# Shaping a nanobody against an ECF-type sigma factor

A phenylalanine flanked by a valine and several lysines marks a largely helical surface of the target, an RNA polymerase ECF-type sigma factor from Flavobacteriaceae. The starting nanobody meets this surface with both its framework and its three variable loops (CDR1 to CDR3).

Target sequence: MIADKEYEILELLKVPHSTEAGYRMLLKEFQEQLYWQIRKLVIDHDDAHDVLQNVFVKVFKGIKNFKGDSKLSSWLYRIAYNESMTFLTKKKETASNK

Starting nanobody: EVQLVESGGGLVQPGGSLRLSCAASGRTSSIRLMGWFRQAPGQEREFVALIDLSSGRTDYSDSAKGRFTISRDNAKNTVYLQMNSLKPEDTGVYFCAAFLRYPRYGLYWGQGTQVTVSS

Structure prediction before any mutation:
Amino acid sequence: MIADKEYEILELLKVPHSTEAGYRMLLKEFQEQLYWQIRKLVIDHDDAHDVLQNVFVKVFKGIKNFKGDSKLSSWLYRIAYNESMTFLTKKKETASNK
Amino acid sequence: EVQLVESGGGLVQPGGSLRLSCAASGRTSSIRLMGWFRQAPGQEREFVALIDLSSGRTDYSDSAKGRFTISRDNAKNTVYLQMNSLKPEDTGVYFCAAFLRYPRYGLYWGQGTQVTVSS
Repeated sequence: MIADKEYEILELLKVPHSTEAGYRMLLKEFQEQLYWQIRKLVIDHDDAHDVLQNVFVKVFKGIKNFKGDSKLSSWLYRIAYNESMTFLTKKKETASNK
Repeated sequence: EVQLVESGGGLVQPGGSLRLSCAASGRTSSIRLMGWFRQAPGQEREFVALIDLSSGRTDYSDSAKGRFTISRDNAKNTVYLQMNSLKPEDTGVYFCAAFLRYPRYGLYWGQGTQVTVSS
């Protein structure tokens, strides 16, 4: 019941005393699926973990601004895709500068 | 397990300065990033600043850029937030946060320190 979990996460984040539980649930519920989405793009296990860490940092920096106009999962996947592309672009630039 | 303890909050007039400290204890070698979020009454918690403990790279919210500086003392497992040119909208509880590296990806919070900016 992913939709029920997304609603629960967003409700926890709205209330000061449950905000930390909201962040913890977001990590728990999405860590594996975001990892595999990223892994499809960046291939290497260690690179995928680096990208996933950056994704979660960006998610937690921006979750306050998520308006709920779309599914939380859709928003998360978009960030993961964008961070994967940014990583791949930086990897190409590093290789070119050798 | 990681514990985070903030200090340095207080009451200050607009234009003033404060320096916050956050000391980490426990499994501190697992921490990749540390930083600060803040929460005003009736508002959601918002990002302020982060520092990567290994590289020293920093990141700031738009409201913090140019006024706040995050720094680290790895020997003491402590990060600092120097807040200058404080404004009433900076009022809130400031929470230290620690992001753990793979495999945990854990996020730990301190209990918060109150910062109040008023005349």

That phenylalanine, target Phe60, touches binder Phe37, Phe99 and Leu107. Numbering runs sequentially along each chain rather than by an antibody convention. All structures and binding effects here are computed, and would have to be confirmed by experiment. Each step modifies the best design so far, called the working design, and is compared with it.

## 1. Phenylalanine in place of Tyr102

Tyr102, in CDR3, rests against target His49. Removing its hydroxyl leaves the modelled interface about the same, and tyrosine stays. Phenylalanine keeps the histidine contact, so the ring appears sufficient for it.

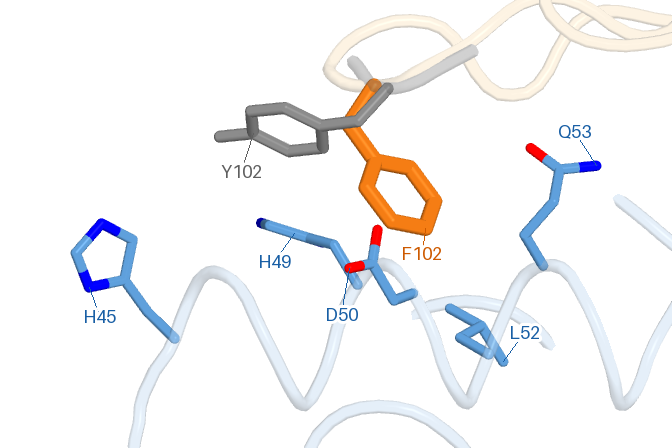
Phenylalanine (orange) in place of Tyr102 (gray), with target residues including His45, His49 and Leu52 in blue. The close-ups each come from a single predicted structure, whose polar contacts are dashed; the description keeps to bonds found in a majority of the models.

## 2. Glycine in place of Leu100

Leu100 of CDR3 only grazes target Gln53. The glycine variant is expected to bind about as well and is not adopted. Its backbone hydrogen-bonds to Gln53, while binder Arg32 trades a hydrogen bond to target Asn54 for a salt bridge with Asp50. Framework packing against target Lys64 is lost, so gains and losses may cancel.

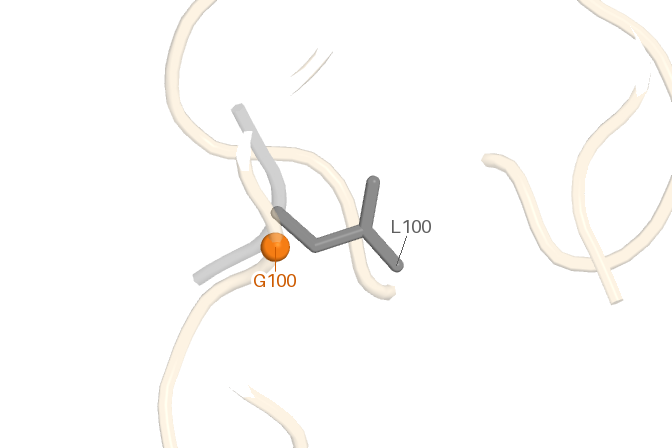
Glycine in place of Leu100, with no target residue near enough to draw.

## 3. Tyrosine in place of Leu107

Late in CDR3, Leu107 lies against target Tyr23 and Phe60. With tyrosine the modelled interface deteriorates, so leucine remains. The ring touches target Leu27 and Phe60 but not Tyr23, and binder Tyr105 loses target Gln53. A long, flat side chain may fit this aromatic patch less well.

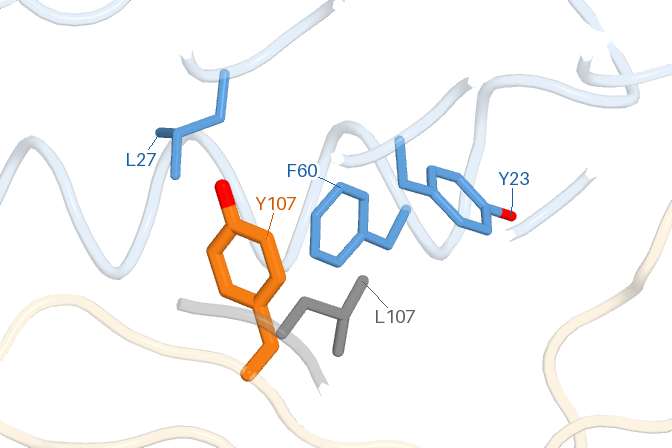
Tyrosine in place of Leu107, beside target Tyr23, Leu27 and Phe60.

## 4. Asparagine in place of Arg104, methionine in place of Tyr105

In CDR3, Arg104 brushes target Gln31, while Tyr105 contacts target Gln31, Leu52, Gln53 and His49, hydrogen-bonding to the last. The modelled interface improves, and both edits enter the working design.

Asn104 has no lasting contact. Met105 gives up His49, keeps the other partners and reaches target Phe56. A flexible, nonpolar chain plausibly follows this surface better than a rigid ring, although this step cannot separate the two edits.

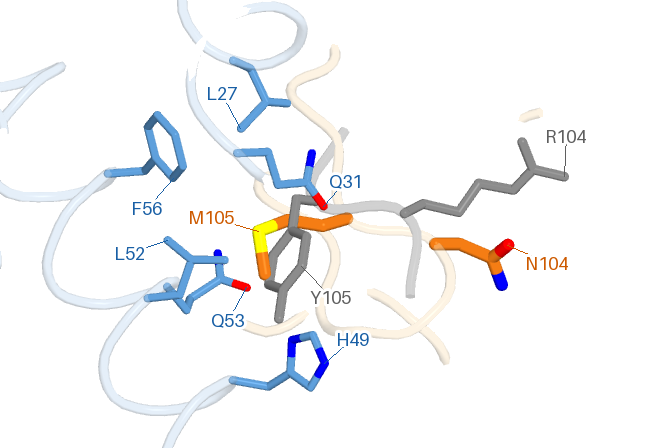
Asparagine in place of Arg104 and methionine in place of Tyr105, near target Gln31, Leu52, Gln53 and Phe56.

## 5. Isoleucine in place of both Arg32 and Arg101

Arg32 of CDR1 leans on target Gln53 and hydrogen-bonds to Asn54; Arg101 of CDR3 scarcely reaches Gln53. This variant is expected to be a much weaker binder and is dropped. It cannot be placed reliably on the target, so its contacts are unknown. Isoleucine cannot supply Arg32's side-chain hydrogen bond, but either edit could be responsible.

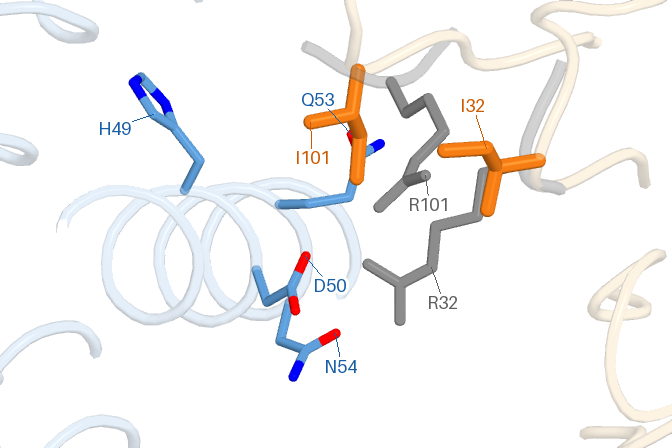
Isoleucine in place of Arg32 and Arg101, overlaid on the earlier pose near target His49, Asp50, Gln53 and Asn54.

## 6. Lysine in place of Tyr102

Binder Tyr102 now meets target His45 and His49. A weaker binder is expected with lysine, and the edit is discarded. Lys102 only skims His49, and among other rearrangements binder Arg32 loses its bond to target Asn54. Given that phenylalanine is tolerated, the histidines seem to favor a ring over a charged chain.

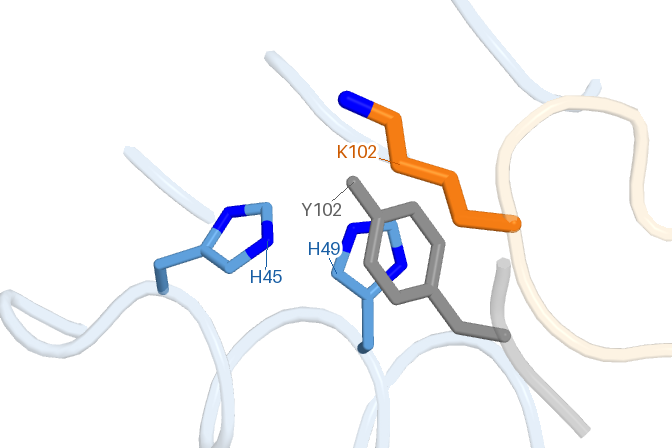
Lysine in place of Tyr102, beside target His45 and His49.

## 7. Proline in place of Phe99

Phe99, early in CDR3, spans target Gln53, Phe56, Val57 and Phe60. The modelled interface deteriorates sharply, and the working design stands. Proline retains only a faint contact with Gln53. It probably leaves the hydrophobic patch uncovered and may also constrain the loop's backbone.

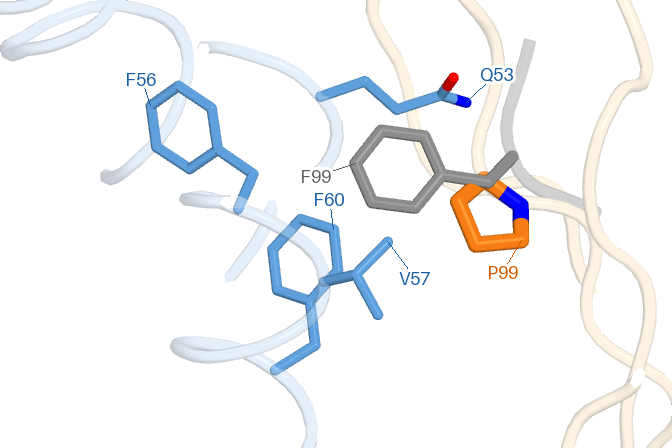
Proline in place of Phe99, facing target Gln53, Phe56, Val57 and Phe60.

## 8. Alanine in place of Phe99

The same binder ring, lying over target Gln53, Phe56, Val57 and Phe60, gives way to a methyl side chain. Predicted binding is far weaker, so alanine is set aside. No dependable arrangement of the complex emerges. Since alanine lacks proline's backbone restriction, lost nonpolar bulk is the simplest explanation for both results.

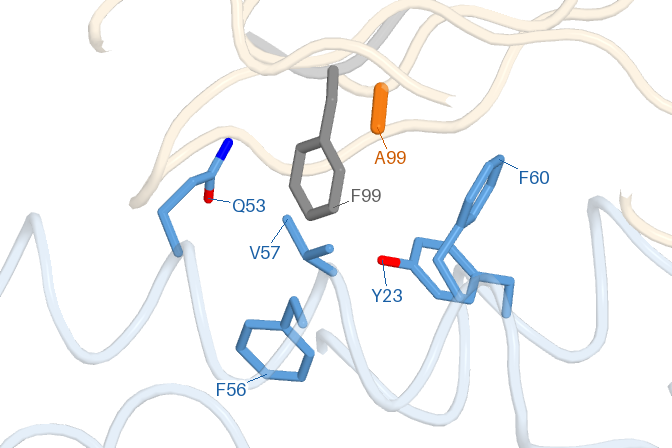
Alanine in place of Phe99, with target Tyr23, Phe56, Val57 and Phe60.

## 9. Isoleucine in place of Leu107

Binder Leu107 still touches target Tyr23 and Phe60. Its isomer makes little difference to the modelled interface and is not retained. Ile107 holds Phe60 but loses Tyr23. That loss is tolerable here, suggesting that tyrosine's difficulty in step 3 involves its size or polarity.

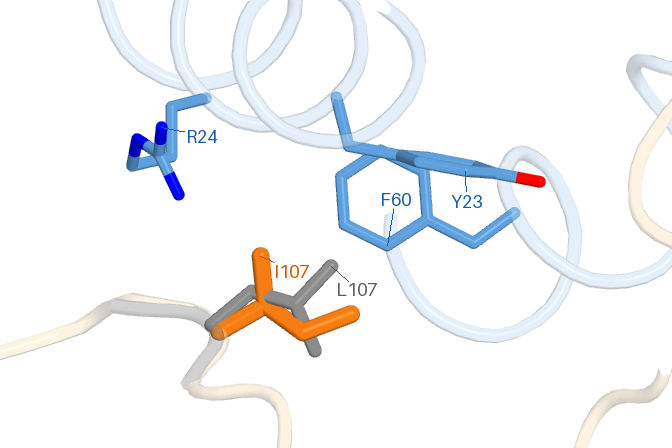
Isoleucine in place of Leu107, near target Tyr23, Arg24 and Phe60.

## 10. Leucine in place of Arg101

Binder Arg101 has only marginal contact with target Gln53. Expected binding is essentially unchanged with leucine, and arginine stays. The nanobody shifts, with Leu101 against target His49 and Phe56, and binder Arg32 leaving target Gln53 and Asn54 for His49. The result hints that the setback in step 5 owes more to losing Arg32.

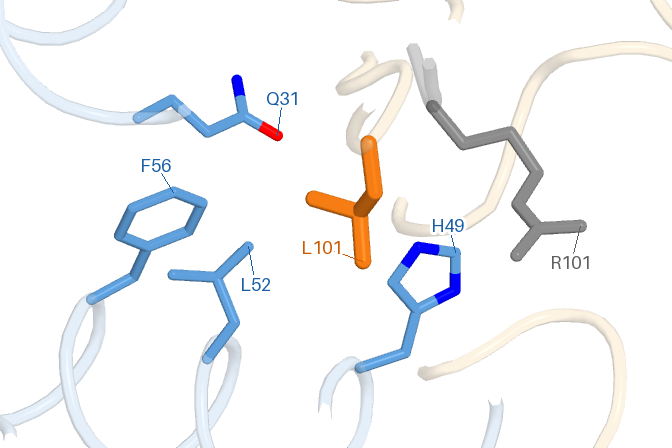
Leucine in place of Arg101, with the old binder overlaid on the new pose near target Gln31, His49, Leu52 and Phe56.

## 11. Leucine in place of Phe99

An aliphatic side chain replaces the binder ring that covers target Gln53, Phe56, Val57 and Phe60. The variant is expected to be a stronger binder and becomes the working design.

Leu99 contacts target Leu27 and Phe60. Binder Arg32 releases target Asn54, forming a salt bridge with Asp50 and a hydrogen bond to Gln53, which binder Leu33 now touches too. Leucine may preserve the nonpolar reach that alanine and proline lack while letting CDR1 settle more favorably.

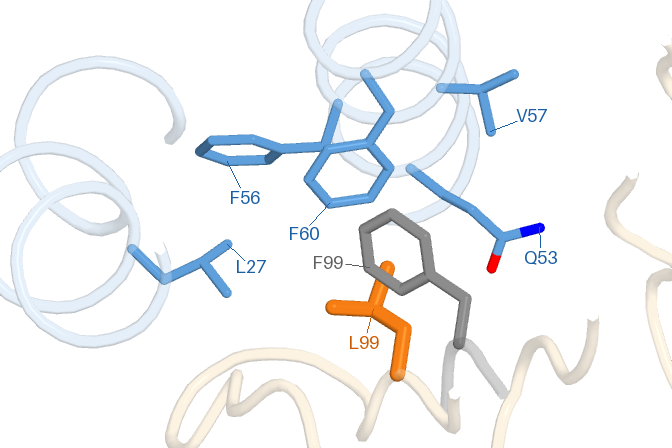
Leucine in place of Phe99, among target Leu27, Phe56, Val57 and Phe60.

## 12. Alanine in place of Thr58, arginine in place of Asn104

Thr58 of CDR2 has no consistent partner, and binder Asn104 lightly brushes target Gln31. The modelled interface holds level, and neither edit is kept. Both new residues are just as peripheral as the old. That arginine returns without evident cost points to Met105 as the likelier source of the gain in step 4.

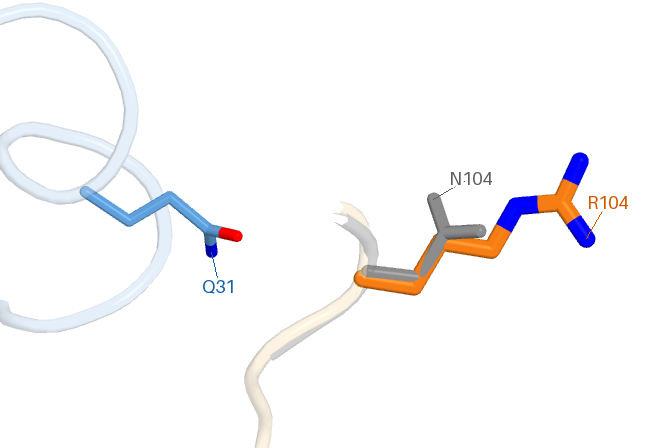
Arginine in place of Asn104, beside target Gln31.

## 13. Asparagine in place of Leu33

In CDR1, Leu33 sits against target Gln53. With asparagine the modelled interface improves, and the edit is carried forward. Gln53 now hydrogen-bonds to Asn33 and the backbone of binder Leu100, instead of binder Arg32 and Asp52. Binder Leu50 also moves from target Phe60 to Val57. An amide probably suits the glutamine because it offers hydrogen bonding that leucine's side chain cannot.

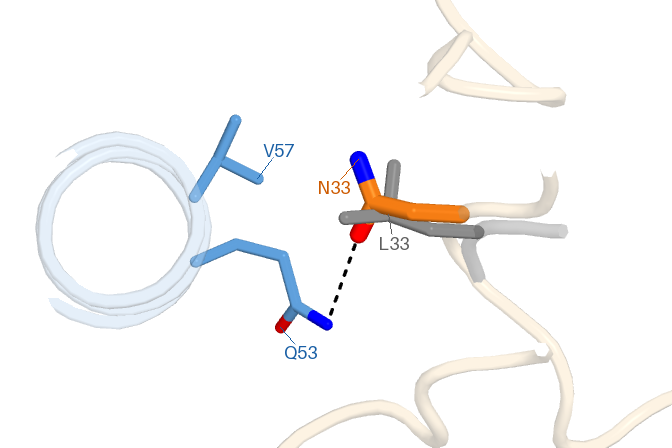
Asparagine in place of Leu33, near target Gln53 and Val57.

## 14. Lysine in place of Arg101

Binder Arg101 remains at the fringe of target Gln53. Lysine is expected to give neither a stronger nor a weaker binder, and is passed over. It keeps the charge and the glancing contact, consistent with an undemanding position.

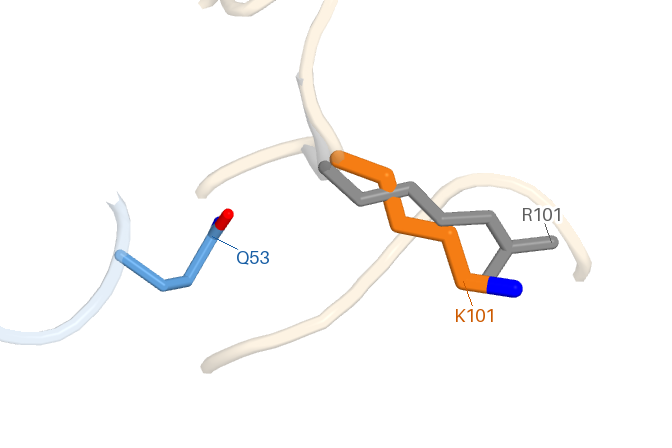
Lysine in place of Arg101, beside target Gln53.

## 15. Phenylalanine in place of Leu50

Leu50 of CDR2 abuts target Val57. The modelled interface is about as good with phenylalanine, leaving the working design unchanged. The ring reaches both Val57 and target Phe60, but binder Lys65 approaches target Lys61. Repulsion between these lysines might offset the added packing.

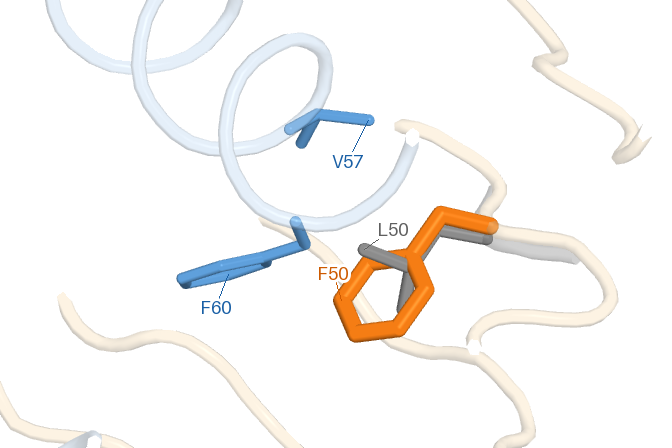
Phenylalanine in place of Leu50, facing target Val57 and Phe60.

## 16. Isoleucine in place of Leu99, leucine in place of Tyr102

Binder Leu99 meets target Leu27 and Phe60, while binder Tyr102 now nestles among target Gln31, Glu32, Tyr35, His49 and Leu52. The modelled interface deteriorates greatly, and both edits are rejected. Ile99 keeps only Phe60, Leu102 keeps only His49 and Leu52, and binder Met105 loses a backbone hydrogen bond to Gln31. Altered branching and the missing ring could each contribute.

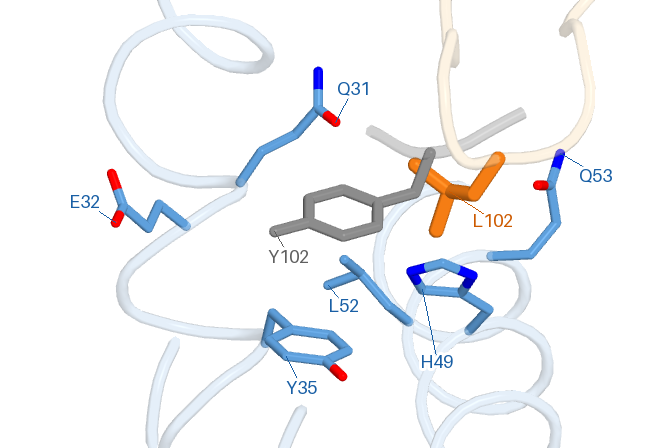
Leucine in place of Tyr102, among target Gln31, Glu32, Tyr35, His49 and Leu52.

## What the target asks of a binder

The best design is that of step 13, carrying Asn33, Leu99, Asn104 and Met105. It is expected to be a much stronger binder than the starting nanobody, and its interface is predicted with confidence.

Final sequence: EVQLVESGGGLVQPGGSLRLSCAASGRTSSIRNMGWFRQAPGQEREFVALIDLSSGRTDYSDSAKGRFTISRDNAKNTVYLQMNSLKPEDTGVYFCAALLRYPNMGLYWGQGTQVTVSS

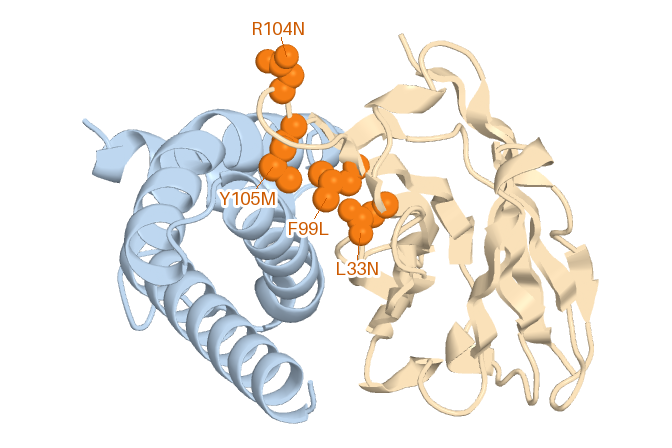
The final complex, with the target pale blue, the binder pale orange and side chains that differ from the start as orange spheres.

The predictions favor aliphatic side chains over the patch formed by target Tyr23, Leu27, Phe56 and Phe60: leucine at binder position 99, leucine or isoleucine at 107, and probably methionine at 105. Beside these, they favor an aromatic ring at 102 near target His49, asparagine at 33 for target Gln53, and probably arginine at 32 for target Asp50. Framework Phe37, Phe47 and Trp109 add aromatic contacts, and Arg45 and Glu46 pair with target Glu20 and Lys64, though no step tests them.

Binder positions 50, 100, 101 and 104 appear tolerant of the few alternatives tried. The predictions argue against alanine or proline at 99, lysine at 102 and tyrosine at 107, and against combining Ile32 with Ile101 or Ile99 with Leu102.